Researcher: The target is TdcF, a YjgF-family protein from Pyrenophora tritici-repentis: MAHLPYCSYPGFGETKREEQWYNQAVHVGDYIEIASQGGWDPETSKIPIDLNEEIDQAFAKVDYTLKHAGGNGWSPVYKIILYLTAVGELSVVAVIRNLKMWLPDHRPILTCIAVNQLGLPGCE

The starting design is an 81-residue minibinder: SEEKLSEEELEEFVEEFRRLLKERSPVDAAILFRQYFHERGLDASQLRQAAKKFAAEDGVDADEVIKLAFNRLSLVVRARR

Structure prediction before any mutation:
């Protein structure tokens, strides 16, 4: 089987490719799929203490990751899986605000999953 | 900064968290508590100090309070080219 076109953006993405053996994005037929993006800074791996800033950064990193892979950012996104370690009303408000801002012209399908823990980057 | 908060500062922050818990769900209280630290230019180390003091005073598991205070989000998407 032929390998697929993988991409890893500079900083965090390239570090994970070399050190933890995975990429950030892949083209599969007419689609682009990405590894999960959280609120960590792609250069420093720091996560904002404010959850609104953390969520805003996660959404911005999705756009960045898709565009780095040669895509068109959020606009052609049709499916979202959202992972949270706890689901609160304020979390949902921030998510909906970002969905409205990034996707003004359509409403994707979305699955929200609460997990005990996320495999987040360490403080490097 | 990783500066330690004074005992008076820690008492102030624990009381704020108690106030938030009276008004909000535990998850939303934790989110607002993070915002409270953000507004004061404080960082995760100082938030952790306050969360530990709260846990000790209220007789609850410090690991659970810290996990709640540092709840996280990530997302995966699929897009057309």
């Amino acid at each position: 089987m032929a390998h697929l076109p993988y991409c890893s953006y500079p900083g965090f993405g390239e570090t994970k490719r070399e050190e933890q053996w995975y990429n950030q994005a892949v083209h599969v037929g007419d689609y682009i799929e990405i590894a999960s993006q959280g609120g960590w800074d792609p250069e420093t791996s720091k996560i904002p203490i404010d959850l609104n800033e953390e969520i805003d950064q996660a959404f911005a990193k999705v756009d960045y990751t898709l565009k780095h892979a040669g895509g068109n950012g959020w606009s052609p996104v049709y499916k979202i899986i959202l992972y949270l370690t706890a689901v609160g009303e304020l979390s949902v408000v921030a998510v909906i605000r970002n969905l409205k801002m990034w996707l003004p012209d359509h409403r994707p399908i979305l699955t929200c999953i609460a997990v005990n823990q996320l495999g987040l980057p360490g403080c490097e | 900064s990783e500066e330690k908060l004074s005992e008076e500062e820690l008492e102030e922050f624990v009381e704020e968290f108690r106030r938030l818990l009276k008004e909000r769900s535990p998850v939303d209280a934790a989110i607002l508590f993070r915002q409270y630290f953000h507004e004061r230019g404080l960082d995760a180390s100082q938030l952790r100090q306050a969360a530990k003091k709260f846990a000790a005073e209220d007789g609850v598991d410090a690991d659970e309070v810290i996990k709640l205070a540092f709840n996280r989000l990530s997302l995966v998407v699929r897009a057309r080219r």

Where do they meet?

Modeller: Binder residues 74 to 80 form a strand that pairs with target backbone around Ile32 to Gln37 and Pro76 to Tyr83. The binder's second helix lies against target Ile49, Leu51 and Leu90. All structures and outcomes here are computed, and none has been checked by experiment.

Researcher: Binder Val76 touches target Ser36 and pairs with the backbone of Ile81. What does glutamate in its place do?

Modeller: Predicted affinity is higher, and this becomes the working design. Glutamate keeps those contacts, rests against target Ile81 and hydrogen-bonds to Tyr83. That bond may help, as may new contacts from binder Gln35 to target Asp50 and Leu51.

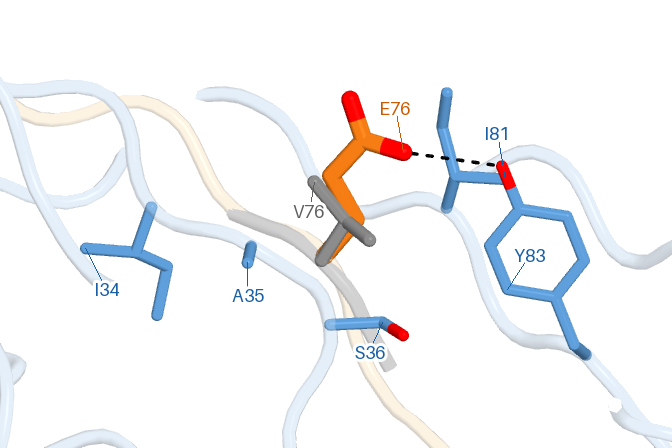
Glutamate (orange) in place of Val76 (gray), with target residues in blue, including Ser36, Ile81 and Tyr83. These views use one predicted model apiece and draw its polar contacts as dashes; the text follows the consensus of the predictions, so the two can differ.

Researcher: And alanine in place of binder Leu47, in the third helix, which only grazes target Ile49?

Modeller: That gives a large predicted loss. Alanine makes no lasting contact, and binder Arg34 and Gln35 each lose a hydrogen bond. Leucine may brace the binder's own helices.

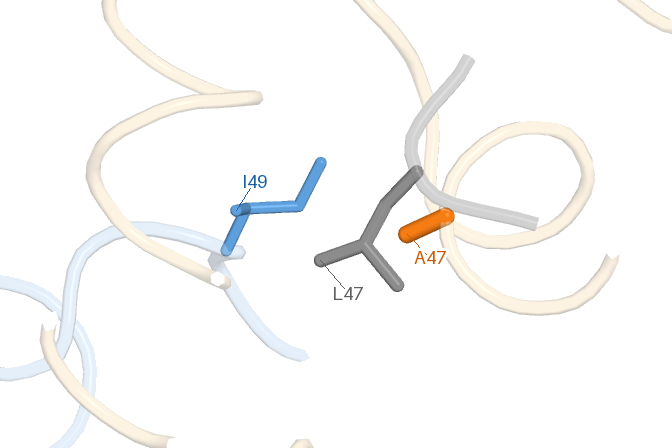
Alanine in place of Leu47, with target Ile49.

Researcher: Binder Ile31 touches target Leu90, while binder Ser74 hydrogen-bonds to target Ser36 and the backbone of Tyr83. What about leucine in place of Ile31 with valine in place of Ser74?

Modeller: The pair is predicted to strengthen binding, and both are carried forward. Leu31 adds target Leu51 and Gly88. Val74 keeps the backbone pairing and nestles among target Ser36 to Gly38, Trp40, Tyr83, Leu118 and Leu120. More nonpolar burial is a plausible reason, though neither substitution can be credited alone.

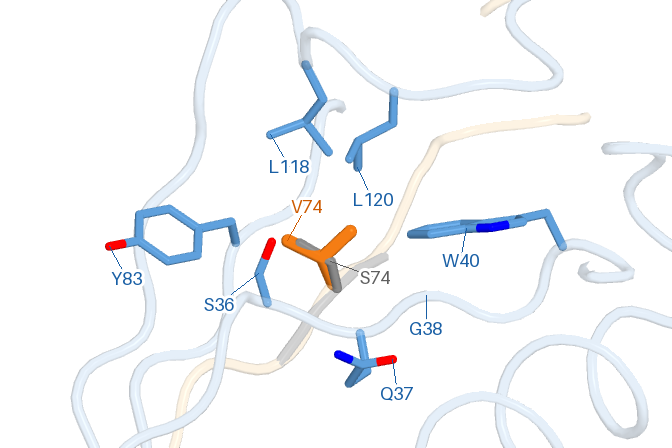
Valine in place of Ser74, with target Ser36, Trp40, Tyr83, Leu118 and Leu120.

Researcher: Binder Val77 sits among target Ile34, Val62, Trp74, Val77 and Ile80, and binder Ala79 against target Leu66, Pro76 and Val77. Suppose we put lysine in place of the binder's Val77 and leucine in place of Ala79?

Modeller: Predicted affinity is much lower. Lysine loses target Trp74 and Ile80, leucine adds Ile32, and binder Arg78 and Arg80 lose backbone pairing. A buried charge, crowding or both could be prying the strand loose.

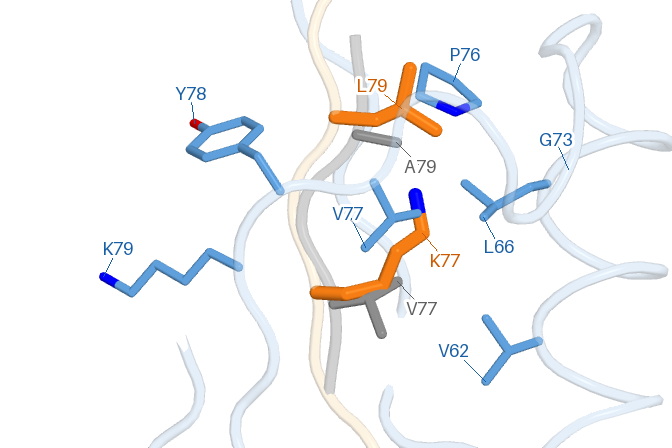
Lysine in place of Val77 and leucine in place of Ala79, with target Val62, Leu66 and Pro76 to Lys79.

Researcher: Binder Gln35 hydrogen-bonds to target Asp50 and the backbone of Leu51. How does leucine fare there?

Modeller: It is predicted to diminish binding sharply. Leucine only brushes target Asp50 to Asn52 and Leu90. Its side chain cannot form hydrogen bonds, which this spot appears to need.

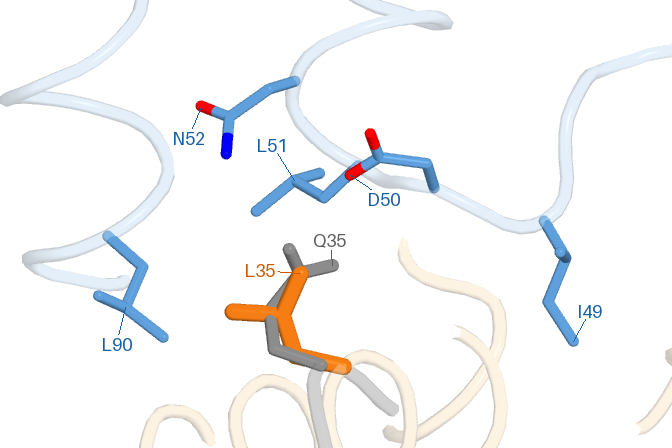
Leucine in place of Gln35, with target Asp50, Leu51, Asn52 and Leu90.

Researcher: What about glutamate in place of binder His38, which lies against target Ile49 and Asp50?

Modeller: The predicted loss is large. Glutamate touches both but brings its negative charge close to target Asp50, and binder Gln35 loses its hydrogen bonds. Repulsion is the likely cause.

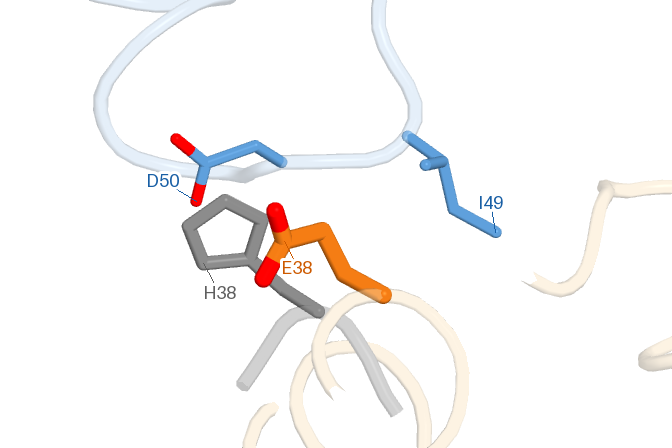
Glutamate in place of His38, with target Ile49 and Asp50.

Researcher: Binder Arg48 skims target Glu124. Does asparagine in its place matter?

Modeller: Predicted affinity is essentially unchanged, so arginine stays. Asparagine has no stable contact, suggesting that this marginal charge pairing adds little.

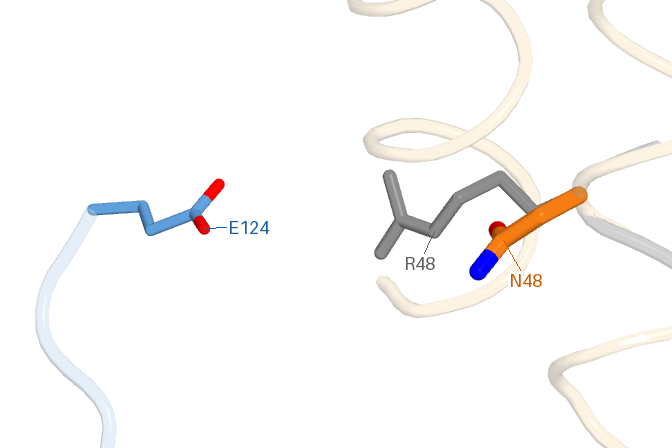
Asparagine in place of Arg48, with target Glu124.

Researcher: Binder Glu76 touches target Ile81 and hydrogen-bonds to Tyr83. What happens with valine back in its place?

Modeller: Binding is predicted to stay about the same, and glutamate is retained. Valine keeps the backbone pairing and touches target Ser36 and Tyr83. The side-chain hydrogen bond seems dispensable here, so glutamate's earlier advantage may depend on its neighbours, which now include binder Val74.

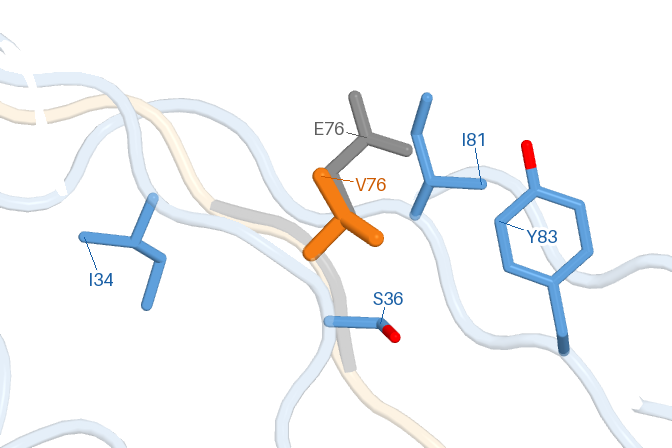
Valine in place of Glu76, with target Ser36, Ile81 and Tyr83.

Researcher: Binder Arg34 hydrogen-bonds to the backbones of target Pro48 and Ile49, touches Leu51 and forms a salt bridge with Glu54. And with lysine in its place?

Modeller: Lysine is predicted to weaken binding greatly. It holds only target Ile49. The charge is the same, but arginine's broad guanidinium group can probably serve several partners at once, as lysine's single amine cannot.

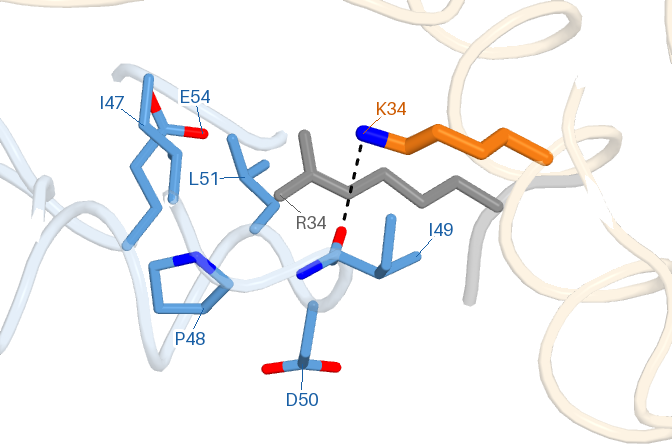
Lysine in place of Arg34, with target Pro48, Ile49, Leu51 and Glu54.

Researcher: Next is glutamate in place of binder Leu68, in the fourth helix, which lightly touches target Ala86.

Modeller: Predicted affinity falls steeply. Glutamate has no settled contact, while binder Asn71 gains hydrogen bonds to target Thr85. The contacts don't explain this result.

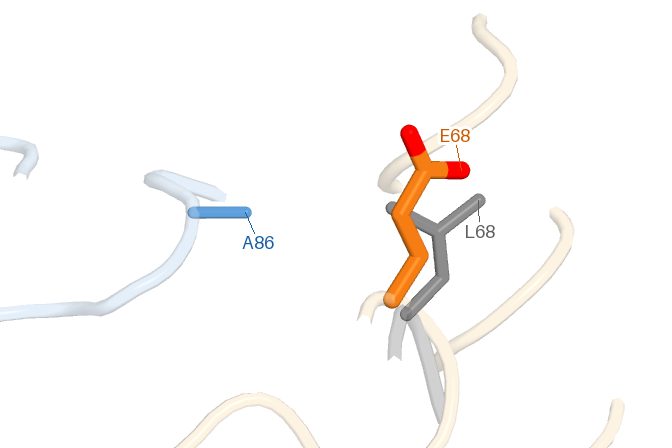
Glutamate in place of Leu68, with target Ala86.

Researcher: Binder Ile66 has no regular target contact, while binder Leu75 pairs with target Gln37 and touches Ala58, Phe59 and Val62. What of valine in place of Ile66 with lysine in place of Leu75?

Modeller: Together they bring a large predicted loss. Val66 stays off the interface. Lys75 keeps the old contacts, adds target Trp74 and Leu82, and hydrogen-bonds to the backbone of Ala58. Burying its charge is probably costly, though valine could also disturb the binder's fold.

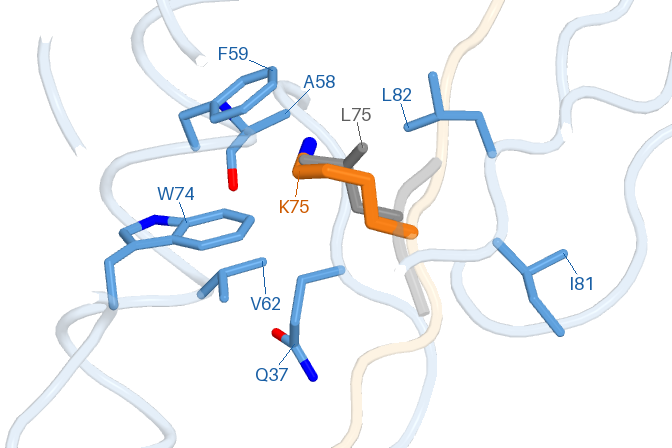
Lysine in place of Leu75, with target Ala58, Phe59, Val62, Trp74 and Leu82.

Researcher: Binder Asp28 hydrogen-bonds to the backbone of target Glu89, near that residue's negative charge. How about glutamate in place of Asp28?

Modeller: Predicted affinity is lower. Glutamate adds contact with target Gly88 and Glu89 and a hydrogen bond to the backbone of Leu90, but the like charges remain close. The added contacts leave the decline unexplained.

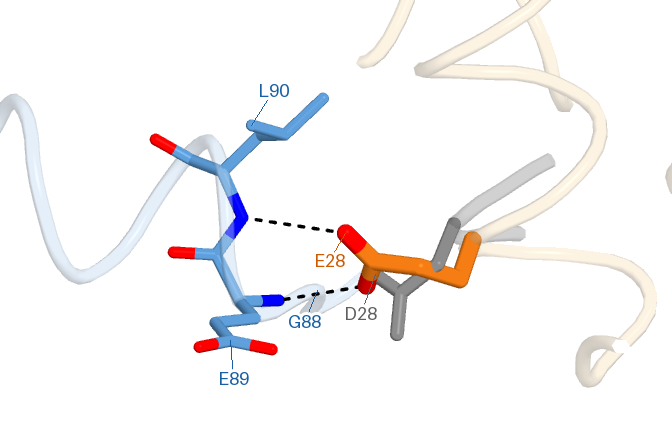
Glutamate in place of Asp28, with target Gly88, Glu89 and Leu90.

Researcher: Just before the strand, binder Leu73 rests on target Ile55, Leu82 and Leu84. What does proline in its place do?

Modeller: It is predicted to boost binding and joins the working design. Proline touches only target Ile55, and binder Arg72 loses its hydrogen bonds to target Thr85. However, binder Val27 gains target Val87 and Gly88, and binder Lys67 gains target Thr85. Proline's rigid ring may hold the loop in a favorable shape.

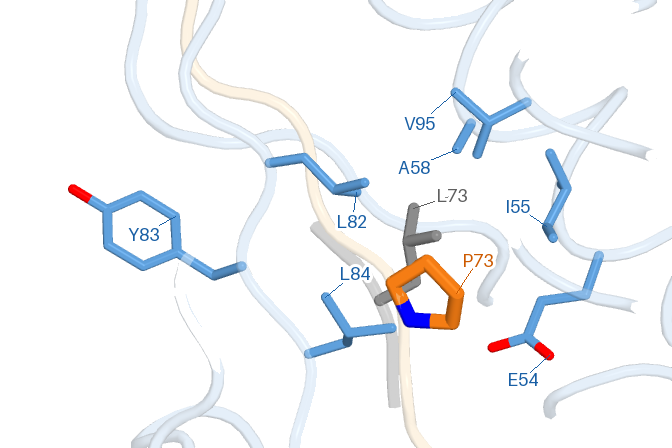
Proline in place of Leu73, with target Ile55, Leu82 and Leu84.

Researcher: And histidine in place of that Pro73, with its contact to target Ile55?

Modeller: The variant shows a predicted loss. Histidine hydrogen-bonds to target Glu54 and Ser91 and reaches Leu84, while backbone pairing with target Thr85 shifts from binder Asn71 to Arg72. Loop shape may matter more here than extra contacts.

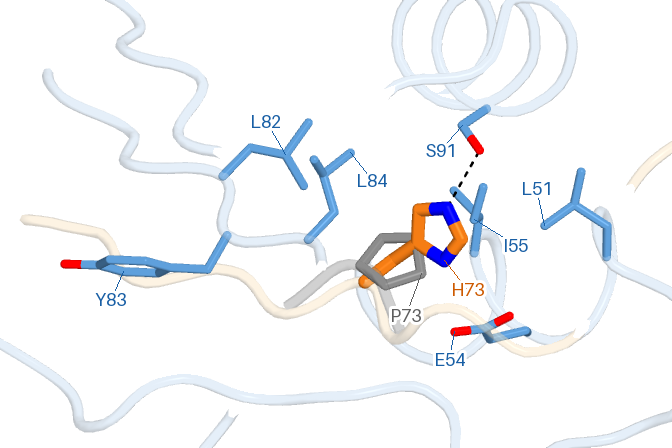
Histidine in place of Pro73, with target Glu54, Ile55, Leu84 and Ser91.

Researcher: Back at binder Leu68 and its light touch on target Ala86, what about phenylalanine?

Modeller: There is no appreciable predicted change, so leucine stays. Phenylalanine sits more fully against target Ala86, while binder Val27 loses target Val87 and Gly88. Given the glutamate result, this position may simply prefer a nonpolar residue.

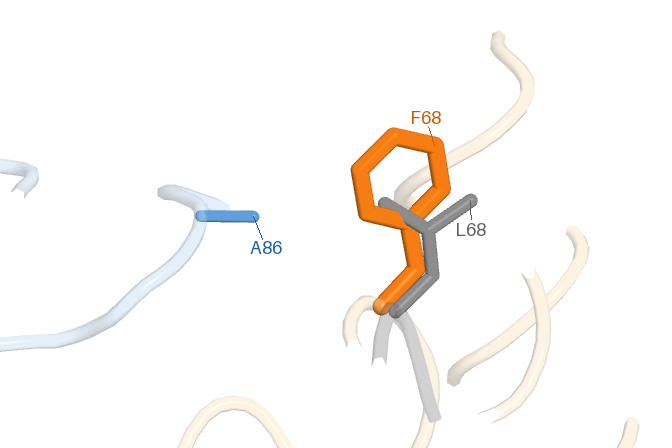
Phenylalanine in place of Leu68, with target Ala86.

Researcher: Binder Val74 contacts target Ser36 to Gly38, Trp40 and Tyr83. What if leucine takes its place?

Modeller: Predicted affinity holds level, and valine remains. Leucine trades target Gln37 and Gly38 for Leu118 and Leu120, so the pocket seems to accept either shape.

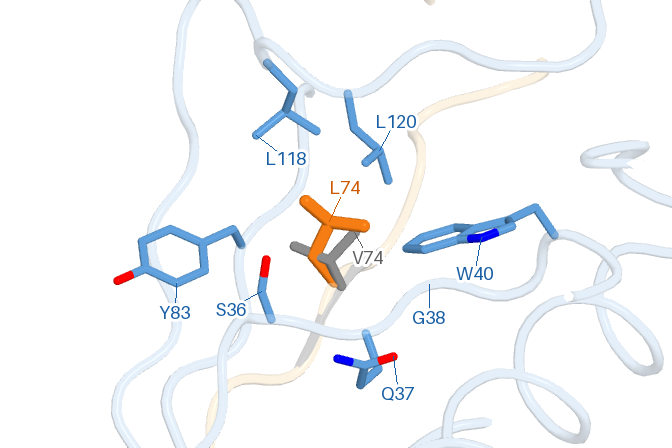
Leucine in place of Val74, with target Gln37, Gly38, Trp40, Leu118 and Leu120.

Researcher: Binder Phe70 lies on target Ile47, and binder Ala79 on target Leu66, Pro76 and Val77. What about leucine in place of Phe70 with valine in place of Ala79?

Modeller: This variant is predicted to weaken binding substantially. Leu70 scarcely reaches target Ile47, and Val79 trades target Leu66 for Ile32. Both variants that enlarge Ala79 fare poorly, suggesting limited room, but each carries another substitution that could be responsible.

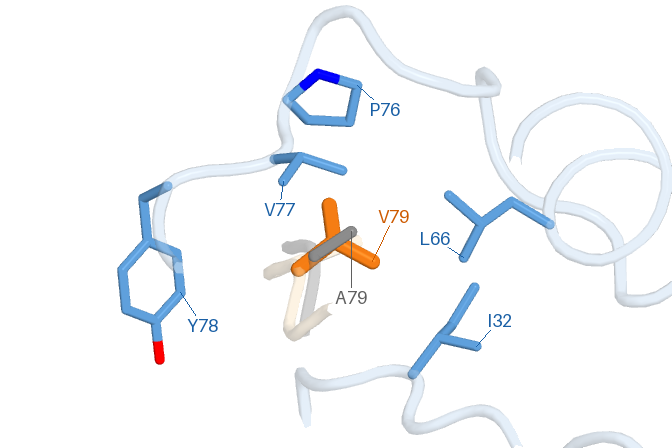
Valine in place of Ala79, with target Ile32, Leu66, Pro76 and Val77.

Researcher: Binder Leu75 sits among target Ala58, Phe59, Val62 and Leu82. How does phenylalanine do there?

Modeller: Predicted binding is about equal, and leucine is kept. The ring preserves the backbone pairing with target Gln37 and exchanges Val62 for Val95. The pocket apparently tolerates more nonpolar bulk without rewarding it.

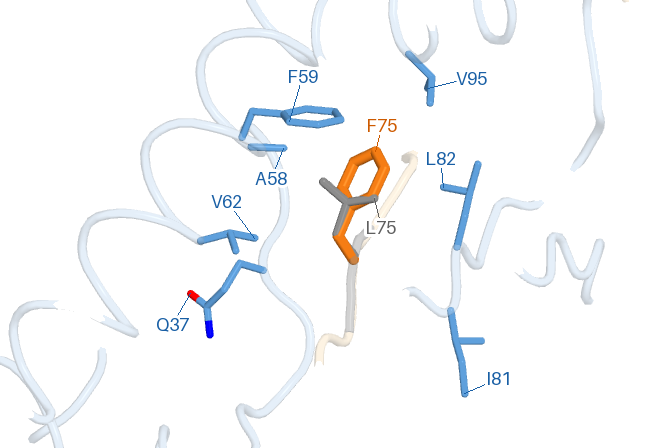
Phenylalanine in place of Leu75, with target Ala58, Phe59, Val62, Leu82 and Val95.

Researcher: Which design comes out best overall?

Modeller: The one carrying Leu31, Pro73, Val74 and Glu76, whose predicted affinity is far higher than the starting design's: SEEKLSEEELEEFVEEFRRLLKERSPVDAALLFRQYFHERGLDASQLRQAAKKFAAEDGVDADEVIKLAFNRPVLEVRARR

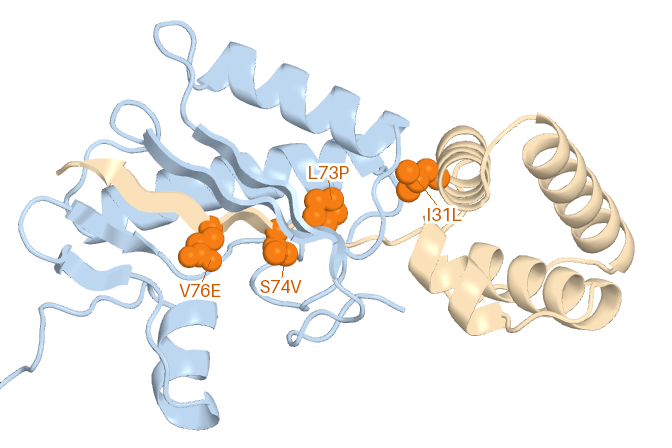
The final complex, with the target pale blue, the binder pale orange and side chains that differ from the start as orange spheres.

Researcher: So what does this target want from a binder?

Modeller: The predictions favor a backbone-paired strand with nonpolar side chains at binder positions 74, 75 and 77, entered through proline at 73. Valine or leucine suits 74, leucine or phenylalanine suits 75, and glutamate or valine suits 76. On the binder's second helix, they favor Arg34 and Gln35 for hydrogen bonds to the target's Pro48 to Leu51 stretch, alongside nonpolar Leu31, His38 and the shorter acid, Asp28. Binder positions 47 and 68 do best large and nonpolar, despite their slight contact.

They disfavor a negative charge beside target Asp50 and lysine as a stand-in for binder Arg34. Less certainly, since these come from paired substitutions, they disfavor lysine at binder positions 75 and 77, a smaller residue at 70 and anything bulkier than alanine at 79.